# A nanobody against a bacterial plasmid stabilization protein

The starting design was a 119-residue nanobody (VHH) that the model could not place with confidence anywhere on its target, a bacterial plasmid stabilization protein. Every structure and binding outcome here came from prediction, and none was measured in an experiment.

Target sequence: MFQLIFTESYFKKEKTFLKKHNELTDKYKNILKLLELNPNHPSLKLHKLQGKFQDKYAISLTYSYRILLSFAVVENEILLIDIGNHEDVY

Starting nanobody: EVQLVESGGGLVQPGGSLRLSCAASGFTLDDYQISWVRQAPGKGLEWVSYIYPPVDYTNYADSVKGRFTISRDNSKNTLYLQMNSLRAEDTASYYCARYDYETFALDVWGQGTLVTVSS

This is the structural model for those sequences.
């Protein structure tokens, strides 16, 4: 099981995102729970990013929206970095 | 003045229930991740649960999952821990603590409330 690490930057981005997309709140909560349980679950579509986002990963919230994250050097921690539209996150 | 004050601890038999309260002043609970942490006599600190406010996302230690429920009443600026099916292993001082997003550490602590689970 993984521990999610929430930063001040992510907290602000998350608040802004959910204010615009409050219909996604329940789905978002389920995605966070699944991420803690098994980040490799097929529905998350976890994938490693290339280039300037080296060692960063993304998961899908919807077809259009992504959560950017990284895994800490210390086991079982996931740093949440960004949330938003596919084009804005990458 | 930023302050957290816990209450609701006491003596209870195994299988019993208690509800702990954590009253906050000087800041709004809805702006912070807040944790319950416990310390059994002669032992180290053990994280119990947290609530993360944008969506009230909650998580629990495996040892209490299914038995404990964290919740928040924003109108009273008060956090709760409902503890059911209590066991002797749950005997501890229970603290609520505020998460500092800059340092990733708990920065404001209450004084604790003692829960004793004994026959």
């Amino acid at each position: 099981m993984f521990q999610l690490i929430f930063t001040e930057s992510y907290f602000k981005k998350e608040k802004t995102f959910l204010k615009k997309h409050n219909e996604l709140t329940d789905k978002y909560k389920n995605i966070l729970k699944l991420l803690e349980l098994n980040p490799n679950h097929p529905s998350l579509k976890l994938h490693k990013l290339q280039g300037k986002f080296q060692d960063k990963y993304a998961i899908s919230l919807t077809y259009s929206y992504r959560i950017l994250l990284s895994f800490a050097v210390v086991e079982n921690e996931i740093l949440l970095i960004d949330i938003g539209n596919h084009e804005d996150v990458y | 003045e930023v302050q957290l004050v816990e209450s609701g601890g006491g003596l209870v038999q195994p299988g019993g229930s208690l509800r702990l309260s954590c009253a906050a002043s000087g800041f709004t609970l809805d702006d912070y991740q807040i944790s319950w942490v416990r310390q059994a006599p002669g032992k180290g600190l053990e994280w119990v649960s947290y609530i993360y406010p944008p969506v009230d996302y909650t998580n629990y230690a495996d040892s209490v999952k299914g038995r404990f429920t964290i919740s928040r009443d924003n109108s009273k600026n008060t956090l709760y821990l409902q503890m059911n099916s209590l066991r002797a292993e749950d005997t501890a001082s229970y603290y609520c603590a505020r998460y500092d997003y800059e340092t990733f550490a708990l920065d404001v602590w209450g004084q604790g409330t003692l829960v004793t689970v004994s026959s």

Residues are numbered sequentially along each chain, not by an antibody scheme. All mutations were in the nanobody, and each step was made on the baseline, the best design up to that point.

## Step 1: Pro54Lys

Pro54Lys scored below the starting design. It exchanged a rigid CDR2 proline for a flexible, positively charged side chain. Neither version had a reliable pose, so no contact could explain the drop.

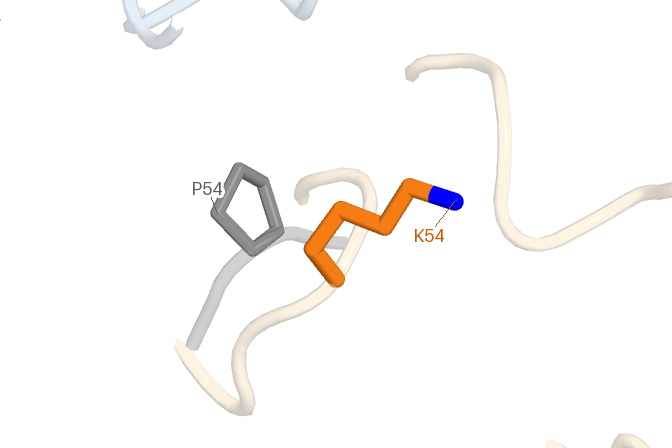
Pro54Lys, with the old binder laid onto the new pose and no target residue near enough to draw; close-ups show old side chains in gray, new ones in orange and target residues in blue. Dashes in these pictures mark polar contacts in a single prediction; the text follows the consensus of the predictions, so the two can differ.

## Step 2: Asn59Leu

With Asn59Leu, the nanobody was less likely to bind, by the model. A polar amide in CDR2 became a hydrophobic side chain of similar size, and the placement on the target stayed uncertain.

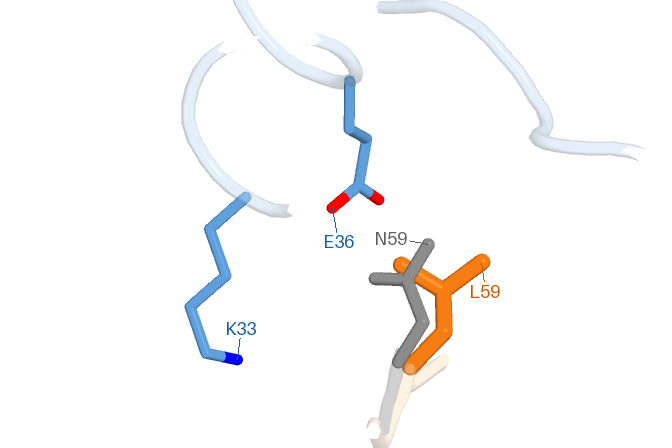
Asn59Leu, with target Lys33 and Glu36.

## Step 3: Gln33Leu/Tyr101Asn

The pair Gln33Leu/Tyr101Asn scored below the baseline. CDR1 lost a hydrogen-bonding group and CDR3 lost an aromatic ring. Without a dependable pose, neither change could be singled out.

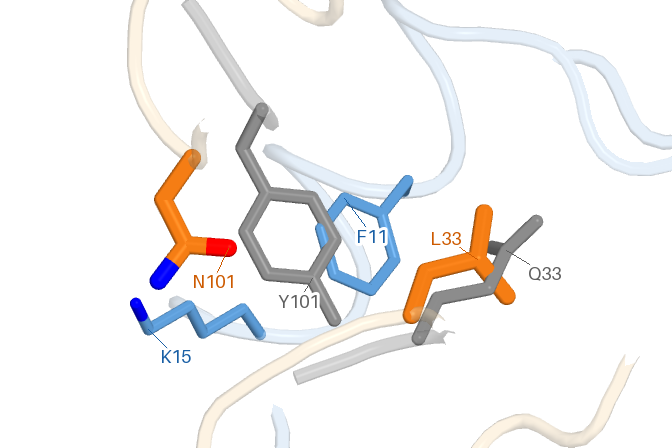
Gln33Leu/Tyr101Asn, with the old binder laid onto the new pose, near target Phe11 and Lys15.

## Step 4: Asp31Asn/Tyr50Asn

Asp31Asn/Tyr50Asn made binding less likely, by the model. It removed a negative charge from CDR1 and replaced a CDR2 ring with a short amide, and the nanobody still found no definite site.

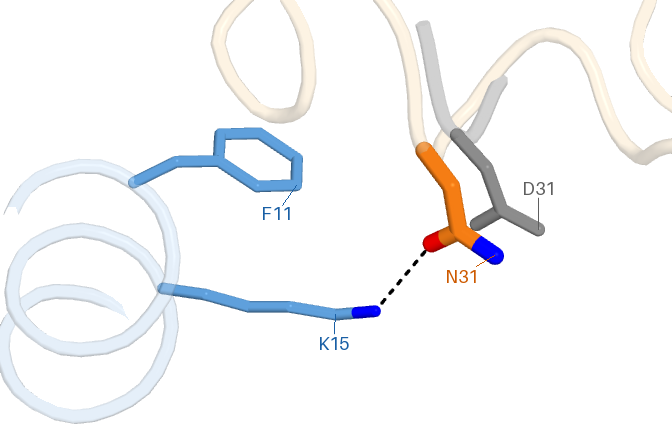
Asp31Asn, with target Phe11 and Lys15.

## Step 5: Tyr50Pro

Tyr50Pro scored below the baseline, again with no trustworthy pose. Proline lacks a backbone NH and may have disturbed the strand leading into the CDR2 loop, though that was only a chemical inference.

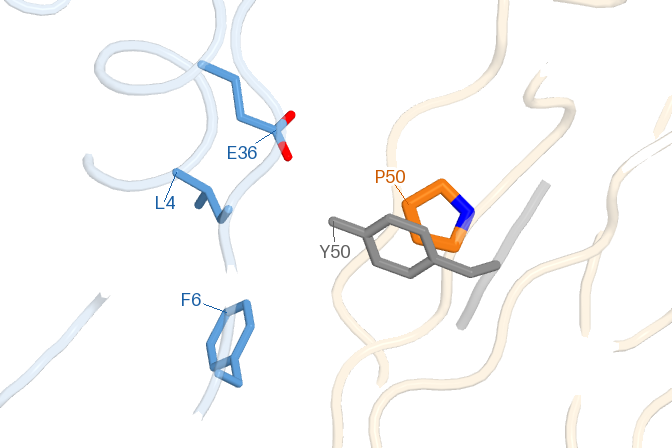
Tyr50Pro, with target Leu4, Phe6 and Glu36.

## Step 6: Tyr57Arg

The Tyr57Arg variant was less likely to bind, by the model. A long, positively charged side chain replaced a CDR2 aromatic, but the complex remained too uncertain to show why that hurt.

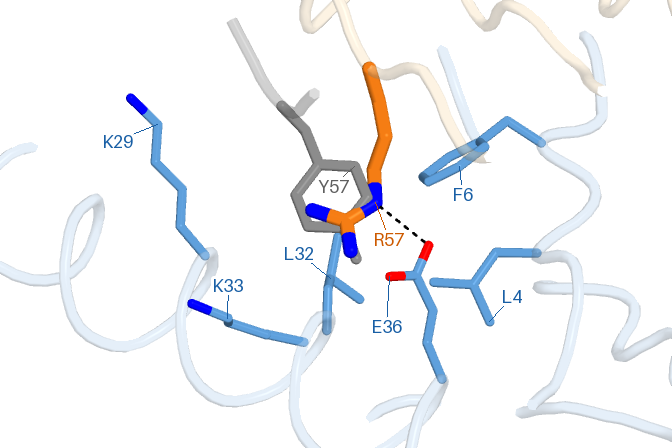
Tyr57Arg, with target residues including Lys29, Leu32, Lys33 and Glu36.

## Step 7: Tyr52Met/Tyr99Lys

Together, Tyr52Met/Tyr99Lys scored below the baseline. Rings in CDR2 and CDR3 gave way to flexible chains, one hydrophobic and one charged. No credible interface emerged to separate their effects.

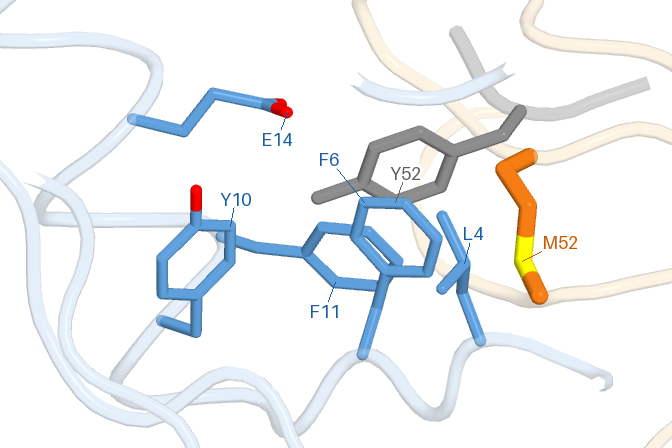
Tyr52Met, with target Leu4, Phe6, Tyr10, Phe11 and Glu14.

## Step 8: Asp56Tyr

Asp56Tyr left the nanobody less likely to bind, by the model. Trading a CDR2 carboxylate for a ring offered more surface to bury, yet the pose stayed unresolved.

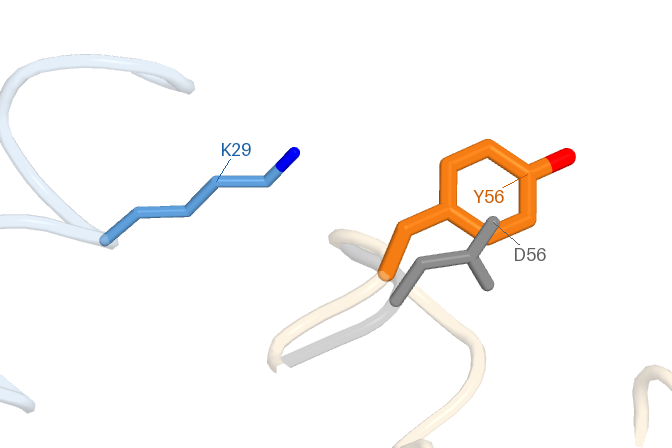
Asp56Tyr, with target Lys29.

## Step 9: Asp30Trp/Val55Glu/Tyr57Val

Asp30Trp/Val55Glu/Tyr57Val scored below the baseline, which therefore remained the starting design. CDR1 gained a bulky ring, while CDR2 gained a charge and lost a ring. With no settled placement, the result said little about any single mutation.

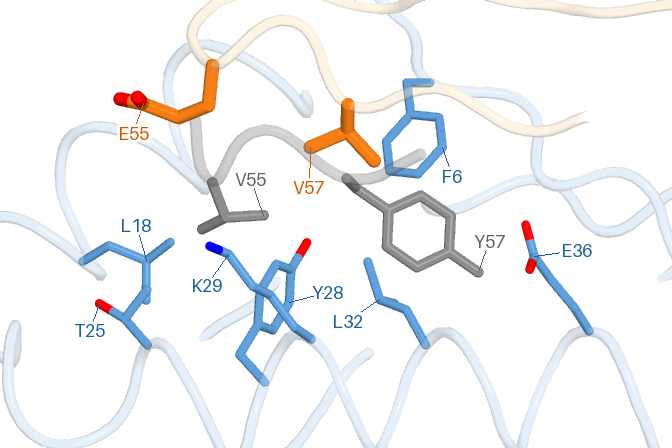
Val55Glu and Tyr57Val, with target residues including Tyr28, Lys29, Leu32 and Glu36.

## Step 10: Pro54Tyr/Tyr99Arg

Pro54Tyr/Tyr99Arg scored above the starting design and became the baseline. The model now placed the nanobody with confidence. In CDR2, Tyr54 lay against target Phe11, Lys15 and Leu18, along one side of a helix. In CDR3, Arg99 rested on target Ile5, in a strand, and formed a salt bridge with target Glu77.

Both suited their surroundings. A tyrosine ring can cover hydrophobic residues and the aliphatic stem of a lysine, while arginine can lie across a nonpolar side chain and still reach a carboxylate. Lysine had been tried at each position without producing a pose, so positive charge alone was probably not enough. Because the mutations arrived together, neither could take the credit.

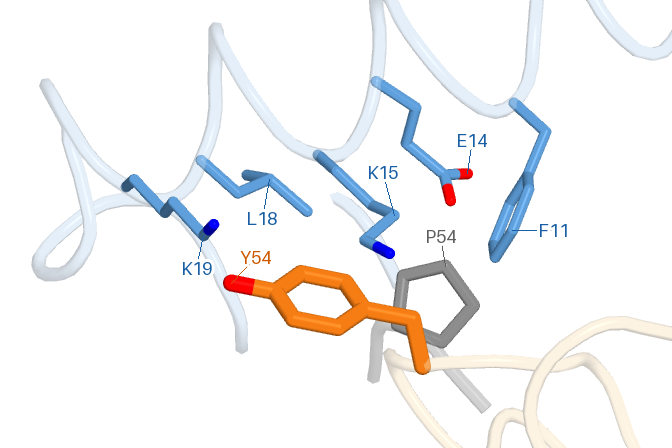
Pro54Tyr, with target Phe11, Glu14, Lys15, Leu18 and Lys19.

## Step 11: Tyr57Val

With Tyr57Val alone, the design was more likely to bind, by the model, and the mutation was kept. In CDR2, Tyr57 had contacted target Lys29, Leu32, Lys33 and Glu36, hydrogen bonding to Glu36 and the Lys33 backbone. Valine retained only the packing against the lysines.

The interface adjusted around it. Nanobody Tyr52 took up packing and hydrogen bonding with target Glu36, and nanobody Asp31 formed a salt bridge with target Lys15. Nanobody Gln33 and Tyr50 lost their hydrogen bonds to the target Leu4 backbone, and Gln33 also left target Phe6. The smaller side chain may have let CDR2 sit more comfortably against this helix. The same valine had been in the losing combination of step 9, with other partners and no established pose.

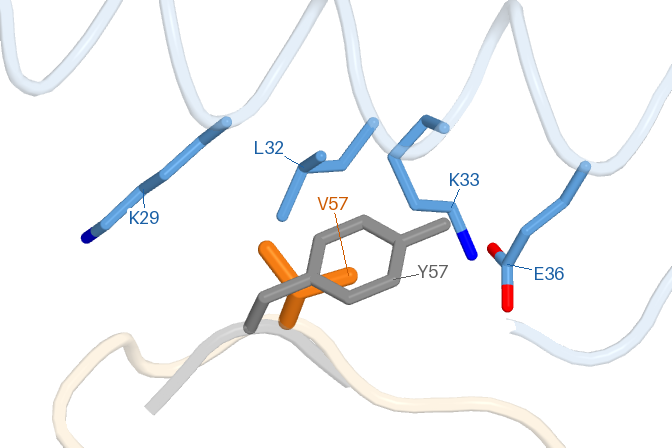
Tyr57Val, with target Lys29, Leu32, Lys33 and Glu36.

## Step 12: Ile34Met/Tyr54Leu/Tyr101Leu

Ile34Met/Tyr54Leu/Tyr101Leu scored far below the baseline. Position 34 in CDR1 made no consistent target contact in either form. Leu54 touched target Glu14 and Lys15 but gave up the tyrosine's contacts with Phe11 and Leu18. In CDR3, Tyr101 had spanned target Phe6, Thr7, Glu8 and Phe11, whereas leucine reached only Glu8.

Nanobody Glu102 also came near the like charge of target Glu8, and nanobody Asn59 lost its hydrogen bond to target Glu36. A new contact between nanobody Phe104 and target Leu79 did not compensate. Removing both rings from target Phe11 was a plausible cause, but this step could not apportion the loss.

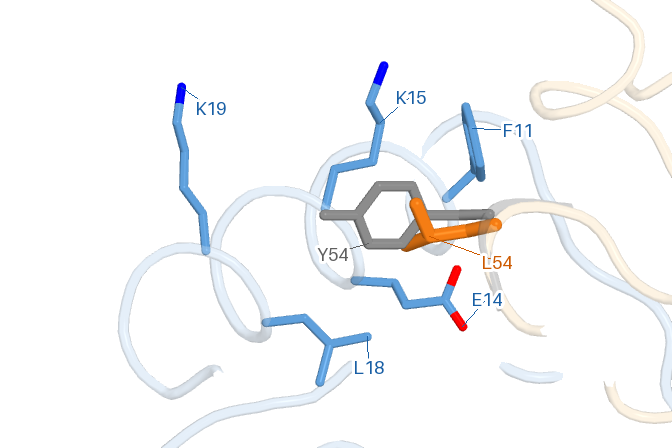
Tyr54Leu, with target Phe11, Glu14, Lys15, Leu18 and Lys19.

## Step 13: Tyr50Thr

Tyr50Thr scored about level with the baseline and was not kept. Tyr50 had leaned on target Gln3 and hydrogen bonded to target Glu36, while threonine only grazed Gln3. The salt bridge from nanobody Asp31 to target Lys15 disappeared, as did the hydrogen bond from nanobody Arg99 to target Gln3.

In return, nanobody Gln33 regained its bond to the target Leu4 backbone, Trp47 met target Gln3, and Val57 reached target Leu32. The changes apparently balanced, suggesting that the ring at position 50 was dispensable in this pose.

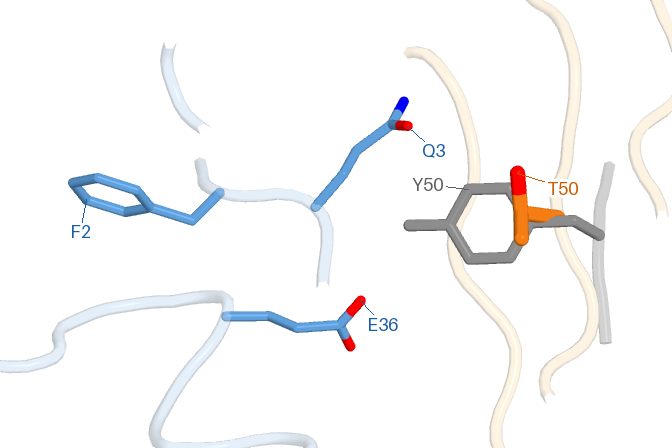
Tyr50Thr, with target Phe2, Gln3 and Glu36.

## Step 14: Asn59Leu

On this background, Asn59Leu scored above the baseline and was carried forward. Asn59 had hydrogen bonded to target Lys33 and Glu36. Leucine instead nestled against target Met1, Gln3 and Glu36, where the target's N-terminus met a helix. Nanobody Gln33 regained its contacts with target Phe6 and the Leu4 backbone, and nanobody Trp47 touched target Gln3. Nanobody Tyr52 lost its hold on target Glu36 and its bond to the Leu4 backbone.

Exposed hydrogen bonds compete with water, so burying nonpolar surface may have been worth more here. The identical mutation had lowered the score in step 2, which suggested that leucine helped only once the pose gave it something to lie against.

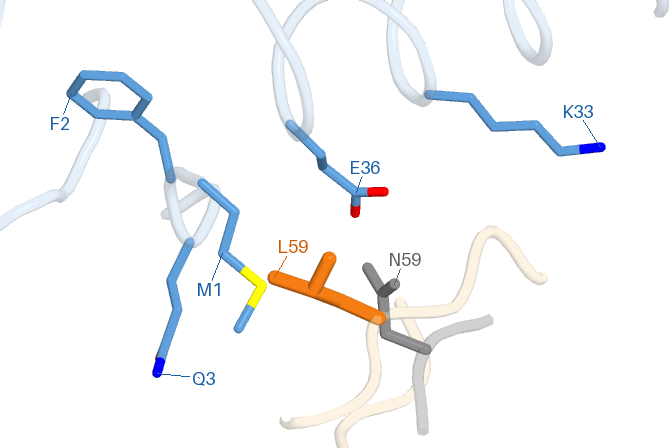
Asn59Leu, with target Met1, Phe2, Gln3, Lys33 and Glu36.

## Step 15: Tyr50Glu/Tyr52Gly/Thr58Arg

Tyr50Glu/Tyr52Gly/Thr58Arg made the nanobody far less likely to bind, by the model. The pose became unreliable again. In the baseline, Tyr52 had sat among target Leu4, Phe6, Glu14, Leu32 and Leu80, hydrogen bonding to Glu14. Tyr50 had touched target Gln3 and bonded to Glu36 and the Leu4 backbone, while Thr58 had only brushed target Glu36.

Glycine would have emptied a largely hydrophobic site, and glutamate at position 50 would have brought a like charge toward target Glu36. Either could have done the damage, and a contribution from Arg58 could not be excluded.

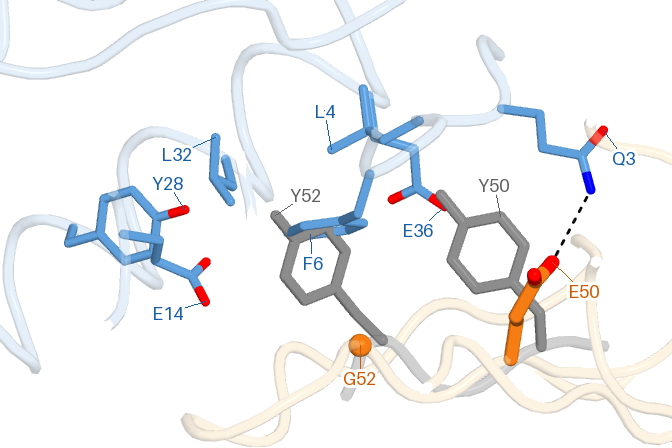
Tyr50Glu and Tyr52Gly, with target residues including Gln3, Leu4, Phe6, Glu14, Leu32 and Glu36.

## Step 16: Gln33Thr/Tyr50Leu/Asp100Ser

Gln33Thr/Tyr50Leu/Asp100Ser scored above the baseline and replaced it. In CDR1, Thr33 gave up glutamine's hydrogen bond to the target Leu4 backbone and kept only a glancing contact with target Phe6. Leu50 still lay against target Gln3, without the tyrosine's hydrogen bonds. Position 100 in CDR3 had no lasting target contact before or after.

Nanobody Tyr52 recovered its bond to the target Leu4 backbone and its packing and hydrogen bond with Glu36, while releasing its bond to Glu14. The salt bridge from nanobody Asp31 to target Lys15 was lost, along with the contact from nanobody Trp47 to target Gln3. Smaller neighbors may have freed Tyr52 to take over their polar partners, but no mutation was tested separately.

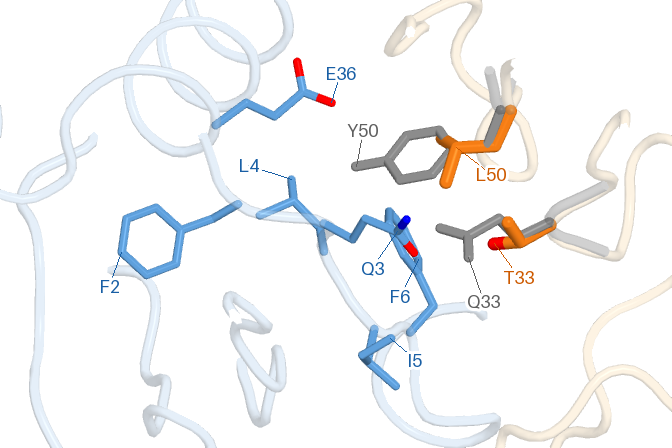
Gln33Thr and Tyr50Leu, with target residues including Gln3, Leu4, Phe6 and Glu36.

## Step 17: Val55Lys

Val55Lys scored far below the baseline. Val55, in the CDR2 loop, had been tucked against target Tyr28 and Lys29, and with lysine the model could no longer place the nanobody reliably. A long, charged side chain probably fitted this nonpolar contact poorly, and repulsion from target Lys29 may have added to the cost. Glutamate here had also been part of a losing variant in step 9, though that was weak evidence.

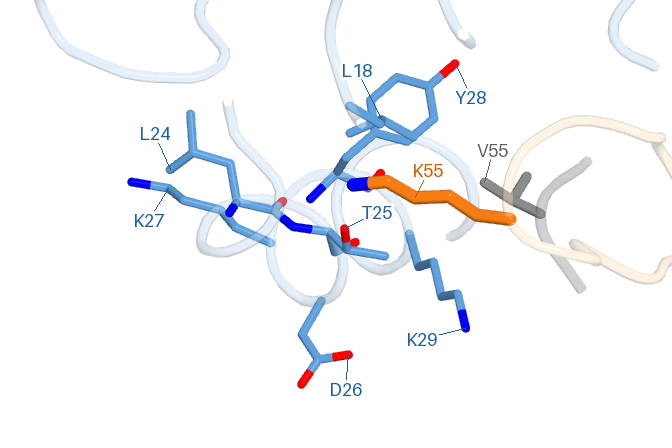
Val55Lys, with the variant laid onto the earlier design's pose, near target residues including Leu18, Tyr28 and Lys29.

## Step 18: Tyr101Leu

By the model, Tyr101Leu alone made binding far less likely. As in step 12, leucine kept the contact with target Glu8 but lost those with Phe6, Thr7 and Phe11. Nanobody Tyr54 picked up contact with target Phe11 without rescuing the design.

This isolated the cost of changing position 101 and suggested that it could explain much of the drop in step 12. The broad, flat ring apparently spanned the target's junction of strand and helix in a way that branched leucine could not.

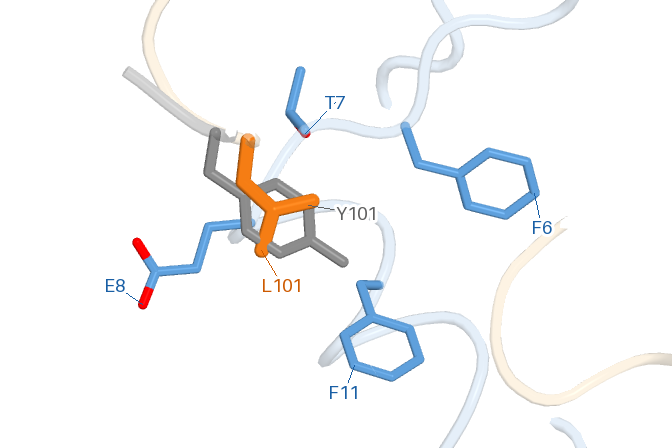
Tyr101Leu, with target Phe6, Thr7, Glu8 and Phe11.

## The final design

The best design was the one from step 16, carrying Gln33Thr/Tyr50Leu/Pro54Tyr/Tyr57Val/Asn59Leu/Tyr99Arg/Asp100Ser. It scored far above the starting design, and its predicted interface was confident.

Final nanobody: EVQLVESGGGLVQPGGSLRLSCAASGFTLDDYTISWVRQAPGKGLEWVSLIYPYVDVTLYADSVKGRFTISRDNSKNTLYLQMNSLRAEDTASYYCARRSYETFALDVWGQGTLVTVSS

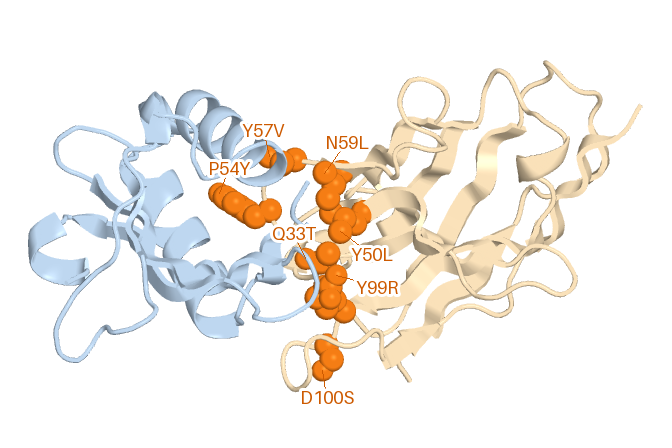
The whole final complex, with the target in pale blue, the nanobody in pale orange and the side chains that differ from the start as orange spheres.

## What this target wanted from a binder

The predictions favored aromatic coverage around target Phe6 and Phe11. Nanobody Tyr101 had the clearest support, with Pro53 and Asp31 also touching this patch. Tyr52 combined packing on target Leu4 and Phe6 with hydrogen bonds to the Leu4 backbone and Glu36, and Tyr54 covered target Lys15 and Leu18. The evidence for keeping these latter rings came from combined mutations.

Around that center, the model preferred modest hydrophobic side chains: Val55 and Val57 against the target helix bearing Tyr28, Lys29 and Leu32, and Leu59 against target Met1, Gln3 and Glu36. Position 50, beside target Gln3, accepted leucine or threonine. In CDR3, Arg99 lay over target Ile5 and hydrogen bonded to Gln3, while Phe104 covered target Ile5, Thr7 and Leu79.

The predictions argued against leucine at position 101 and lysine at position 55, and less directly against removing the ring at 52 or placing an acid at 50. Individual hydrogen bonds and the Asp31 salt bridge could be traded away, so the model appeared to favor well-fitted packing over preserving every polar contact.